Client: What are the starting sequences?

Consultant: The target, a DUF1048 domain-containing protein from Nocardia wallacei, is: MGIRDIVEGKREWRAHMARVKSLPSDYQIVYQEMQKYFFKVGPVELADGSLLSGVVDFFEEGVADGKGVMELIGDDVAAFCDDLIKDSPTYADIYQAAAREATPGTK

The starting antibody Fv is: VH: EVQLVESGGGLVQPGGSLRLSCAASGFPLYFFAIHWVRQAPGKGLEWVAYIFAYENKISYADSVKGRFTISADTSKNTAYLQMNSLRAEDTAVYYCARVLILGFLEDLLGDDGDNVYWGQGTLVTVSS VL: DIQMTQSPSSLSASVGDRVTITCRASQSIDDVLAWYQQKPGKAPKLLIYSADILESGVPSRFSGSRSGTDFTLTISSLQPEDFATYYCQQDYSDLQTFGQGTKVEIK

Predicted starting complex, target first:
């Protein structure tokens, strides 16, 4: 895992974001809220791209079905996100343990 | 904010062992490839090993395979290089380096998202 | 095993000079090549990855190019802080290799 993977990782992420930009505007707004939430919470499934890619797959199906985004996920975006990751460890769990070892005073 | 600090270097006799540590702070080590690269005095860079703990991937240079073991401890946010059966030619400054593999991390880390970030190195001297 | 042959092994130059350093791969490595700068007593620093992509924060006087298996690092106008040793690195194969380095000295 080295230089080749840097370029591939960036290419894959940018392709993913291009899929997001192809969604209707209401879907894009909700996607951005979901992405911000997941970046804050830090579920480990974020790392392999399956979580965010799965969200876009689900949104694309909703668009094909002629649904609005809130009809598809309900009116509580955070609750929907929590359900998607309910059994997942988070970066916060891993990072907070590590930060206590490296920077005294981290709660 | 972002730091990589190597430790555990020192003087050891041929056939001896040392364990190097690469302590990370300011980012979760688990999601990055961590490399060891060494540099013998007055010589060039030589790749030694990497670990990508997220995917449980490990690789070694042929020159160290069977003698060195790389590992990571997520709870301590630290990677290790266990060096056994040390030889004079293992004498070098050992660097750890963080490689950004997962593209979303560039957006998560912002200005701290260097694609390759190096520690300061730790000196290992193998001599009688 | 992919060998990286770097030339020259050393050069002397003045501030303002155009400097060119070459690495040749023993076989095709696509664009999977990085350039590093190392100053005495310091860790290496990434300059360029994927043959020609400039790392963030690296001055635009640095550039990279590829022609087949020949890769070039160019410093368009050498500055005092550019006196250092430069390494190329391939990561196309399972085993990563560096060139032997090019020392750029003040004339």
């Amino acid at each position: 895992m080295g230089i080749r993977d840097i370029v591939e990782g960036k290419r894959e992420w940018r392709a993913h974001m291009a899929r997001v930009k192809s969604l209707p505007s209401d879907y894009q707004i909700v996607y951005q809220e979901m992405q911000k939430y997941f970046f804050k919470v830090g579920p480990v499934e974020l790392a392999d791209g399956s979580l965010l890619s799965g969200v876009v797959d689900f949104f694309e199906e909703g668009v094909a079905d002629g649904k609005g985004v809130m009809e598809l996920i309900g009116d509580d975006v955070a609750a929907f996100c929590d359900d998607l990751i309910k059994d997942s460890p988070t970066y916060a769990d891993i990072y907070q343990a590590a930060a206590r070892e490296a920077t005294p005073g981290t709660k | 904010e972002v730091q990589l600090v190597e430790s555990g270097g020192g003087l050891v006799q041929p056939g001896g062992s040392l364990r190097l540590s690469c302590a990370a702070s300011g980012f979760p080590l688990y999601f990055f490839a961590i490399h060891w690269v060494r540099q013998a005095p007055g010589k060039g860079l030589e790749w030694v090993a990497y670990i990508f703990a997220y995917e449980n991937k490990i690789s070694y240079a042929d020159s160290v395979k069977g003698r060195f073991t790389i590992s990571a401890d997520t709870s301590k946010n630290t990677a290790y290089l266990q060096m056994n059966s040390l030889r004079a030619e293992d004498t070098a400054v050992y660097y750890c380096a963080r490689v950004l593999i997962l593209g979303f991390l560039e957006d998560l880390l912002g200005d701290d998202g260097d694609n390759v970030y190096w520690g300061q190195g730790t000196l290992v001297t193998v001599s009688s | 095993d992919i060998q990286m042959t770097q030339s020259p092994s050393s050069l002397s130059a003045s501030v303002g000079d155009r400097v060119t350093i070459t690495c040749r791969a023993s076989q095709s490595i696509d664009d999977v090549l990085a350039w590093y700068q190392q100053k005495p007593g310091k860790a290496p620093k990434l300059l360029i990855y994927s043959a020609d992509i400039l790392e963030s924060g690296v001055p635009s006087r640095f550039s990279g190019s590829r022609s087949g298996t020949d890769f070039t690092l160019t410093i368009s106008s050498l500055q005092p802080e550019d006196f250092a040793t430069y390494y190329c690195q391939q990561d196309y194969s399972d085993l990563q290799t560096f060139g032997q380095g090019t020392k750029v000295e003040i004339k």

Client: Where is the site?

Consultant: It covers the target's Met1, Gly2 and the helical stretch from Ile3 to Met17, plus a patch including Phe39, Leu46, Ala47 and Tyr91. Numbering is sequential along each chain; antibody residues carry VH or VL, and all others are the target's. Structures and binding effects here are model predictions, so experiments might disagree.

Client: VH Phe104 in CDR-H3 touches Trp13, Phe39, Leu46, Ala47 and Tyr91. Does VH Phe104→Tyr reduce binding?

Consultant: No, predicted binding holds. Tyrosine keeps only Trp13 and Ala47, but new CDR-H1 contacts with Tyr91 and Tyr95 may compensate. The parent sequence, our best so far, stays unchanged.

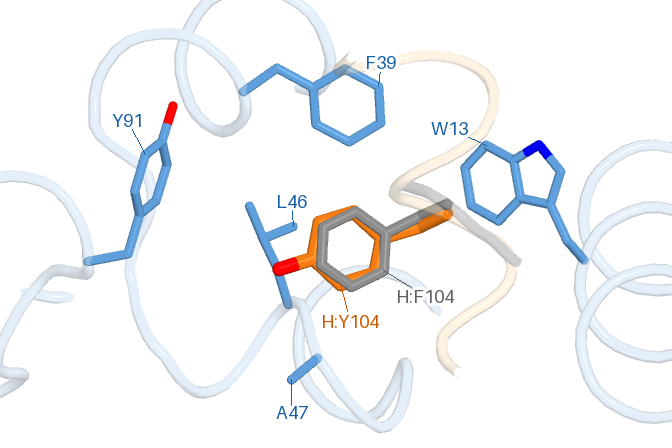
VH Phe104→Tyr near Trp13, Phe39 and Ala47, with the old side chain gray, the new one orange and target residues blue. These views use one predicted model apiece and draw its polar contacts as dashes; the text goes by what most predictions agree on, which may be fewer bonds.

Client: VH Ile101 in CDR-H3 meets Met1, Gly2 and Asp5, while framework VL Tyr49 meets Ile6, Val7 and Lys10. Would VH Ile101→Trp with VL Tyr49→Val bind any differently?

Consultant: Yes, more weakly in the prediction, with no reliable placement. Tryptophan may crowd the target's N-terminus, or valine may leave its helix uncovered.

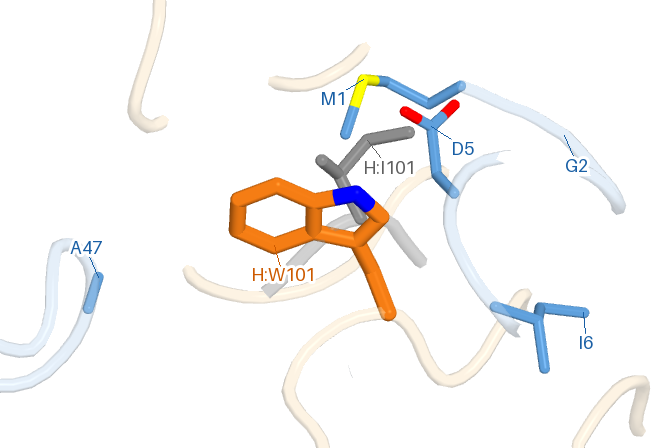
VH Ile101→Trp near Met1, Gly2 and Asp5.

Client: Is VH Ile101→Lys, beside that same Asp5, a stronger binder?

Consultant: No, it's predicted to be weaker. Lysine forms a salt bridge with Asp5 but loses Met1 and Gly2, and VH Tyr50 loses its hydrogen bond to the Met1 backbone. The charge pair apparently cannot repay those losses.

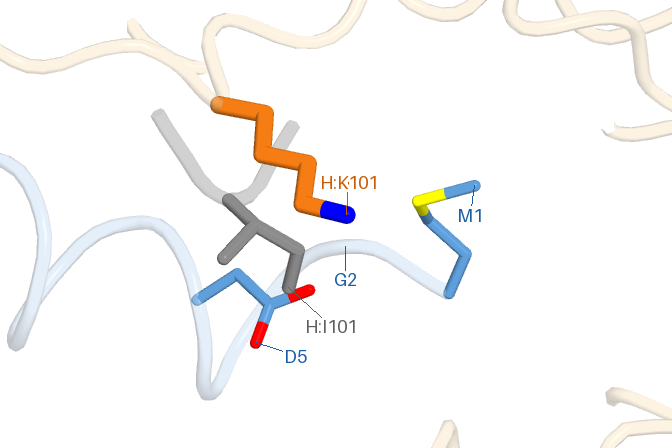
VH Ile101→Lys with Met1, Gly2 and Asp5.

Client: VH Asn115 in CDR-H3 touches Ile6 and hydrogen-bonds to Lys10. How should VH Asn115→Lys with VH Ile101→Val rank?

Consultant: Far below the parent sequence in predicted binding, and the docking is uncertain. A positive charge facing Lys10 is a plausible cause, though this step doesn't separate the edits.

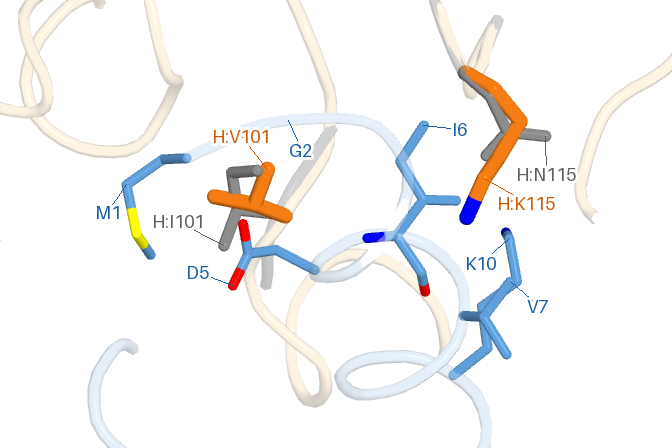
VH Ile101→Val and VH Asn115→Lys, overlaid on the parent sequence's pose, near Asp5, Ile6 and Lys10.

Client: VL Asp91 in CDR-L3 hydrogen-bonds to the Gly2 and Ile3 backbone, but lies near the like-charged Asp5. Would VL Asp91→Ile strengthen the grip?

Consultant: No, the modelled grip weakens greatly, and no dependable pose emerges. Isoleucine's side chain cannot accept hydrogen bonds from the exposed backbone at the helix's start, which probably matters more than relieving repulsion.

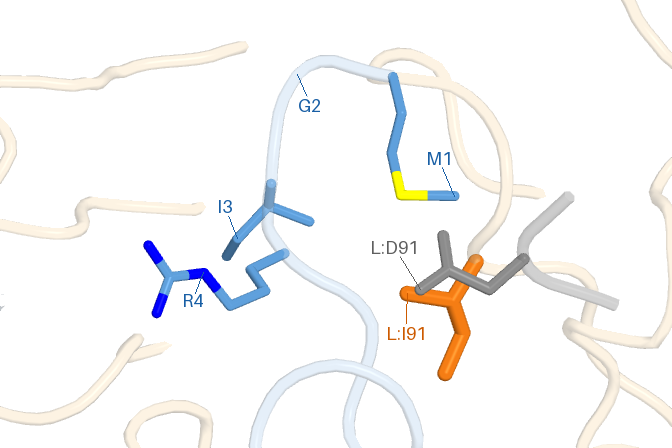
VL Asp91→Ile beside Gly2, Ile3 and Arg4.

Client: In CDR-H3, VH Gly103 grazes Gly9, Lys10 and Trp13, and VH Asp107 touches and hydrogen-bonds to Trp13. What happens with VH Gly103→Glu and VH Asp107→Glu?

Consultant: Predicted binding goes down. VH Glu103 lies against the helix and makes a salt bridge with Lys10, while VH Glu107 leaves Trp13 for Phe39. Losing that hydrogen bond, or glycine's flexibility, may outweigh the gain.

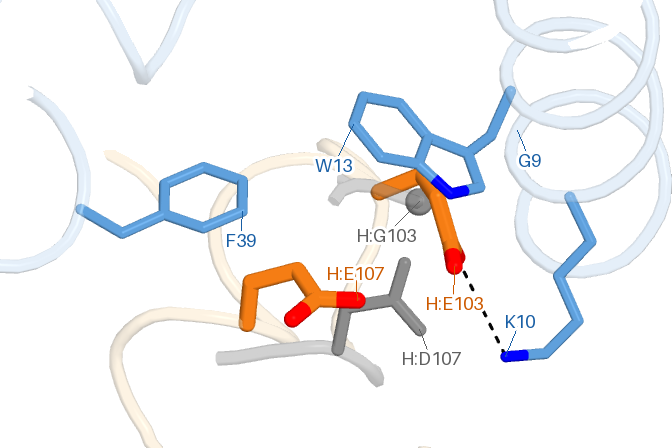
VH Gly103→Glu and VH Asp107→Glu with Lys10, Trp13 and Phe39.

Client: Does VH Asn115→Val, at the position facing Ile6 and Lys10, reduce binding?

Consultant: Yes, the model says it does. Valine keeps Ile6 but cannot hydrogen-bond to Lys10, suggesting that this position needs an acceptor.

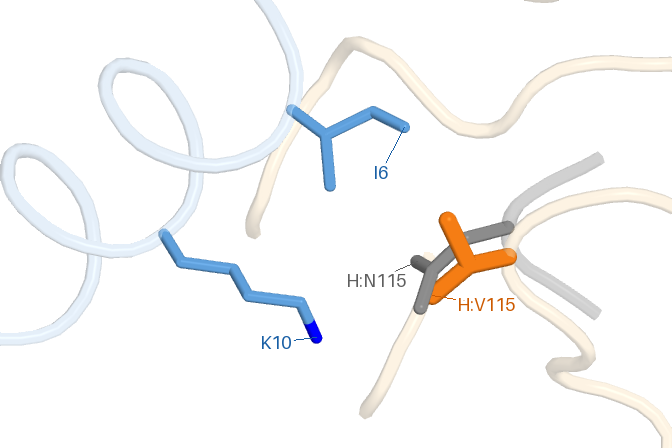
VH Asn115→Val with Ile6 and Lys10.

Client: VH Phe31 in CDR-H1 rests against Ala47 and Tyr91. Would VH Phe31→Met, plus VL Asp91→Asn at the helix's start, bind any differently?

Consultant: Yes, more weakly, as computed. Methionine loses Tyr91, and asparagine hydrogen-bonds to the Ile3 backbone but no longer to Gly2. Either loss could be responsible.

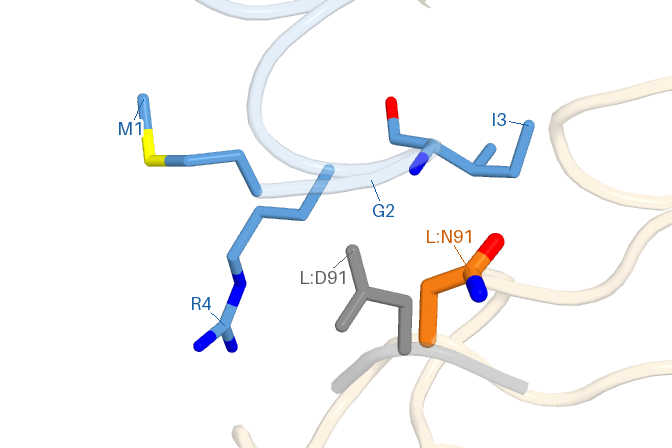
VL Asp91→Asn with Gly2, Ile3 and Arg4.

Client: Take VL Tyr49→Phe, over Ile6, Val7 and Lys10, with VL Asp91→Glu, by Gly2 and Ile3. Is that a stronger binder?

Consultant: No, it's predicted to be much weaker, without a trustworthy pose. Glutamate keeps the charge but may overreach the backbone; the missing tyrosine hydroxyl could also contribute.

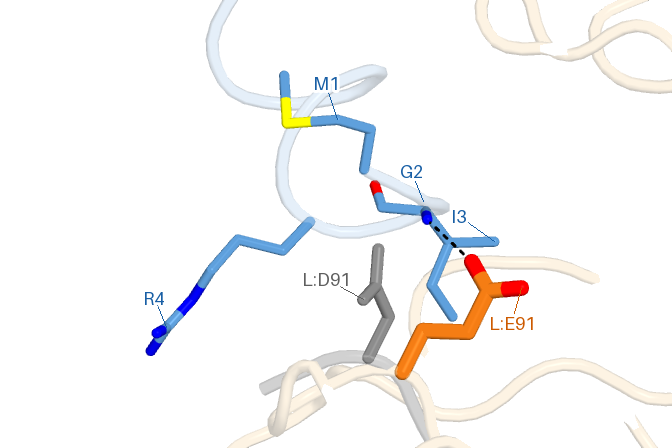
VL Asp91→Glu beside Gly2, Ile3 and Arg4.

Client: VL Gln89 in CDR-L3 only brushes Ile3. How should VL Gln89→Asn rank?

Consultant: Level with the parent sequence in the prediction, so it isn't kept. Asparagine is just as marginal, and VL Tyr49 picks up Ile3. Little seems to depend on this side chain's length.

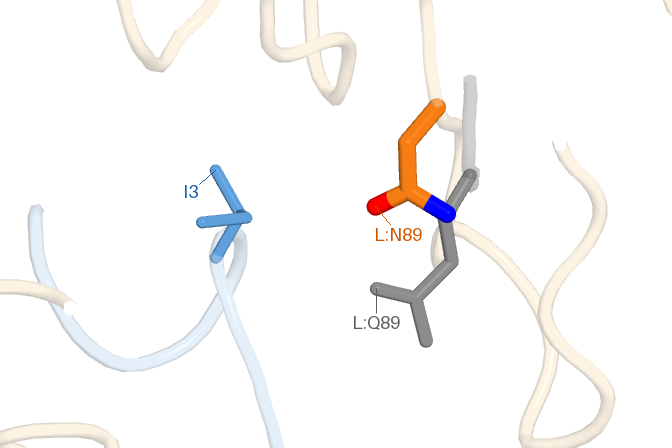
VL Gln89→Asn near Ile3.

Client: VH Gly103 skims the helix, and VH Phe104 fills the patch around Trp13 and Phe39. Would VH Gly103→Tyr with VH Phe104→Pro strengthen the grip?

Consultant: No, the predicted grip weakens. Tyrosine meets Gly9 and Trp13, and proline keeps the patch except Tyr91, which VH Leu108 takes up. However, VH Asp107 again loses its hydrogen bond to Trp13, perhaps because the loop is reshaped.

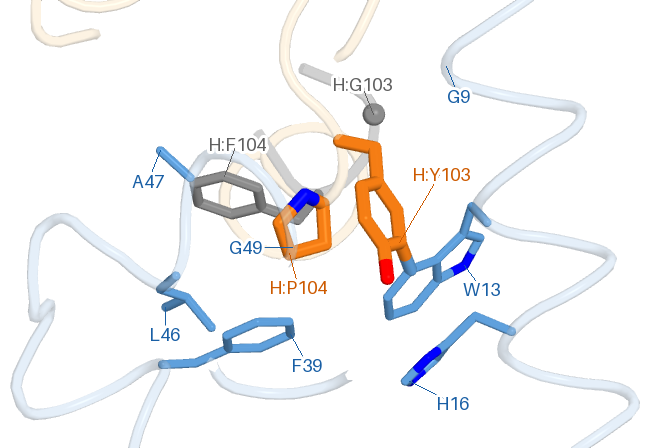
VH Gly103→Tyr and VH Phe104→Pro with Gly9, Trp13, Phe39 and Leu46.

Client: VH Val116 in CDR-H3 hardly reaches Ile3 and Ile6. What happens with VH Val116→Ile?

Consultant: Predicted binding goes up. Isoleucine settles against Ile6, and VH Pro28 gains Tyr91. The extra carbon probably closes a hydrophobic gap. This becomes the parent sequence.

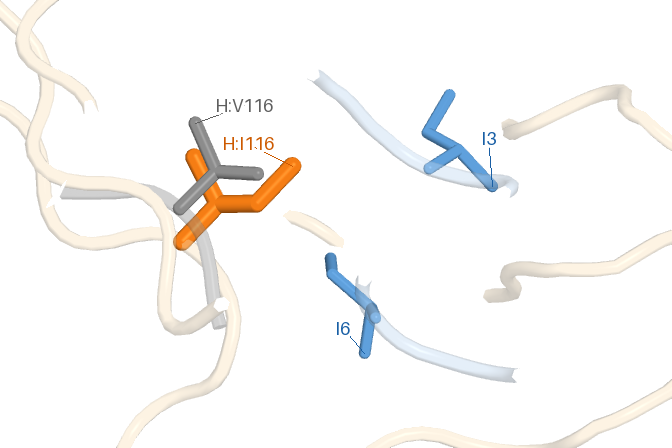
VH Val116→Ile with Ile3 and Ile6.

Client: VH Phe52 in CDR-H2 touches Met1, and VL Val32 in CDR-L1 touches Ile3 and Arg4. Does VH Phe52→Asn with VL Val32→Ile reduce binding?

Consultant: No, predicted binding increases, and both edits join the parent sequence. Asparagine makes no lasting contact, while isoleucine keeps Ile3 and Arg4. VH Tyr30 gains Val44 and VH Phe31 gains Leu46, though VH Ile101 loses Met1 and VH Phe104 loses Ala47. The interface may settle into a better fit, but neither edit can take sole credit.

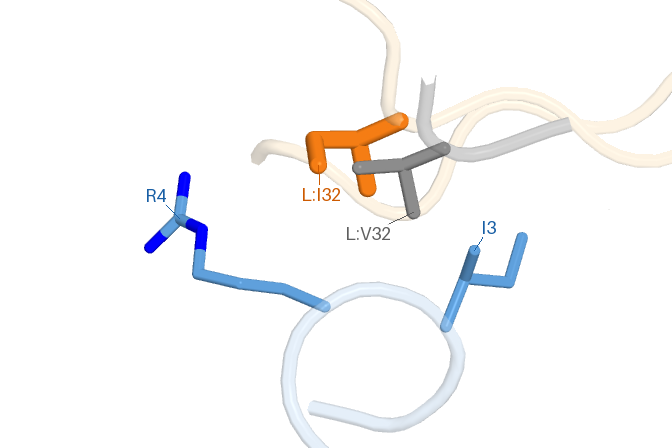
VL Val32→Ile with Ile3 and Arg4.

Client: VH Phe31 now spans Gly42, Val44, Leu46, Ala47 and Tyr91. Would VH Phe31→Leu, with VL Ile32→Val beside Ile3 and Arg4, bind any differently?

Consultant: Yes, more weakly in the model. Valine keeps its partners, but leucine retains only Ala47, and VH Tyr30 loses Val44. As with methionine, this suggests the patch suits a broad ring, although both replacements come with a second edit.

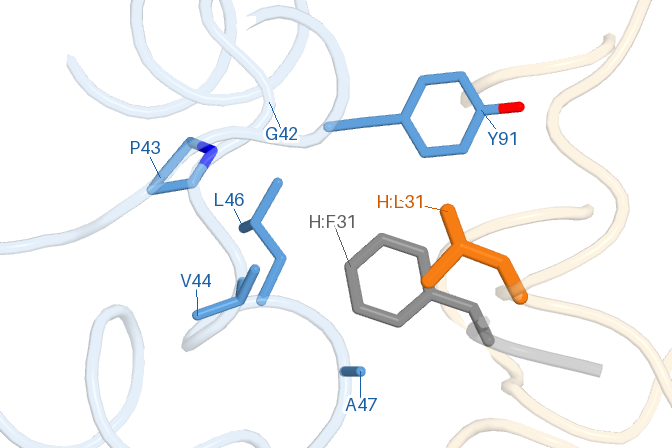
VH Phe31→Leu near Val44, Leu46, Ala47 and Tyr91.

Client: VH Tyr30 in CDR-H1 touches Val44, and VH Phe104 now touches Trp13, Phe39 and Leu46. Is VH Tyr30→Phe with VH Phe104→Leu a stronger binder?

Consultant: No, it's expected to be weaker. VH Phe30 shifts to Ile94, while leucine keeps the same neighbours. The shift or the loss of aromatic packing could explain it.

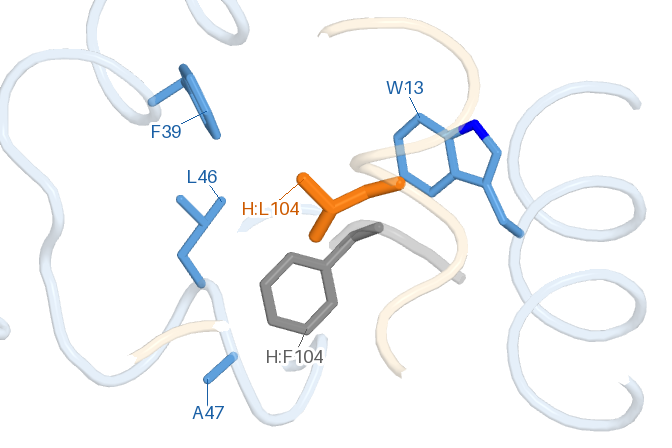
VH Phe104→Leu with Trp13, Phe39 and Leu46.

Client: VH Ile101 now contacts just Asp5. How should VH Ile101→Val alone rank?

Consultant: Level with the parent sequence in predicted binding, so it isn't adopted. Valine touches Asp5 and Met1, and VH Asn52 also reaches Met1. A compact side chain seems sufficient. That casts more suspicion on VH Asn115→Lys in the earlier pair, though the background differs.

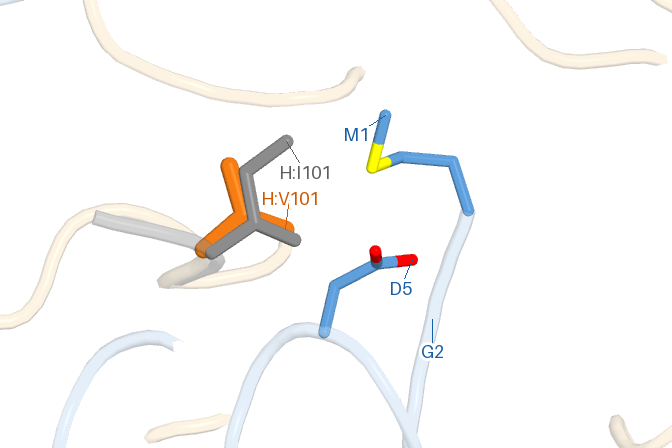
VH Ile101→Val with Met1, Gly2 and Asp5.

Client: VH Leu100 in CDR-H3 has only a glancing contact with Ile6. Would VH Leu100→Ala, together with VH Ile101→Val beside Asp5, strengthen the grip?

Consultant: Yes, it strengthens predicted binding, and both edits are kept. Alanine still only grazes Ile6 and valine touches Asp5, so the contacts don't explain the gain. Since valine alone is neutral, the alanine probably helps, by itself or in combination.

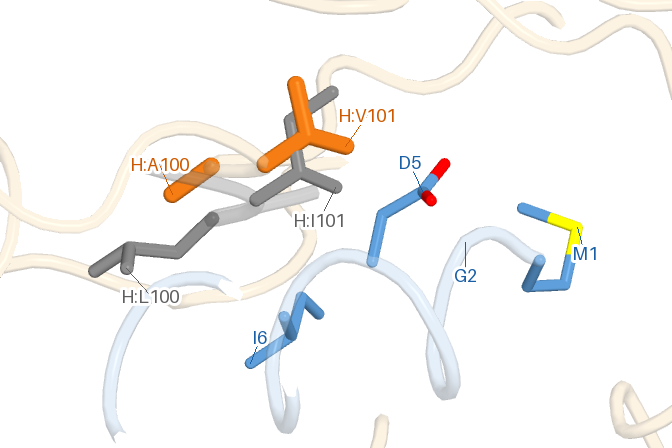
VH Leu100→Ala and VH Ile101→Val near Asp5 and Ile6.

Client: Which design is best overall?

Consultant: That one, predicted to bind far better than the start, with a confidently modelled interface. It carries VH Phe52→Asn, VH Leu100→Ala, VH Ile101→Val, VH Val116→Ile and VL Val32→Ile.

Its sequence is: VH: EVQLVESGGGLVQPGGSLRLSCAASGFPLYFFAIHWVRQAPGKGLEWVAYINAYENKISYADSVKGRFTISADTSKNTAYLQMNSLRAEDTAVYYCARVAVLGFLEDLLGDDGDNIYWGQGTLVTVSS VL: DIQMTQSPSSLSASVGDRVTITCRASQSIDDILAWYQQKPGKAPKLLIYSADILESGVPSRFSGSRSGTDFTLTISSLQPEDFATYYCQQDYSDLQTFGQGTKVEIK

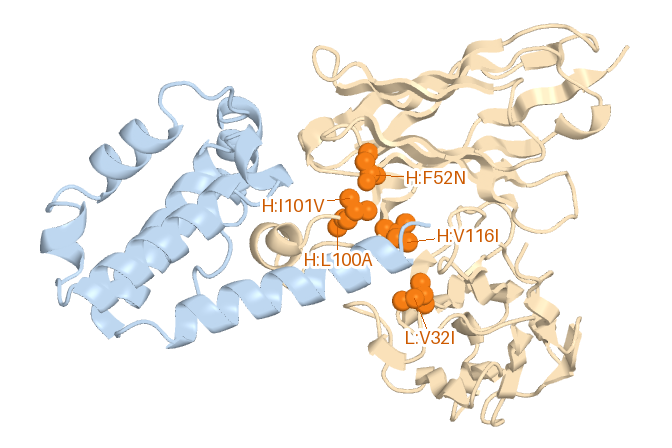
The whole final complex, with the target pale blue, the binder pale orange and side chains that differ from the start as orange spheres.

Client: What does this target want from a binder?

Consultant: The predictions favor a short acidic side chain, VL Asp91, capping the backbone from Gly2 to Arg4, with hydrophobic residues such as VH Ile116, VL Ile32 and VL Tyr49 around Met1, Ile3 and Ile6. Along the helix, they favor polar partners: VH Asn115 for Lys10, VH Asp107 for Trp13 and, though never varied, VH Glu106 for Lys10 and Arg14. Aromatic rings at VH 30, 31 and 104 suit the surface running from Trp13 and Phe39 to Val44, Ala47 and Tyr91.

They also favor small side chains at VH 100, 101 and 103, though much of this evidence comes from paired edits. They weigh against replacing VL Asp91, pointing a positive charge at Lys10, or giving up packing and hydrogen bonds for a new salt bridge.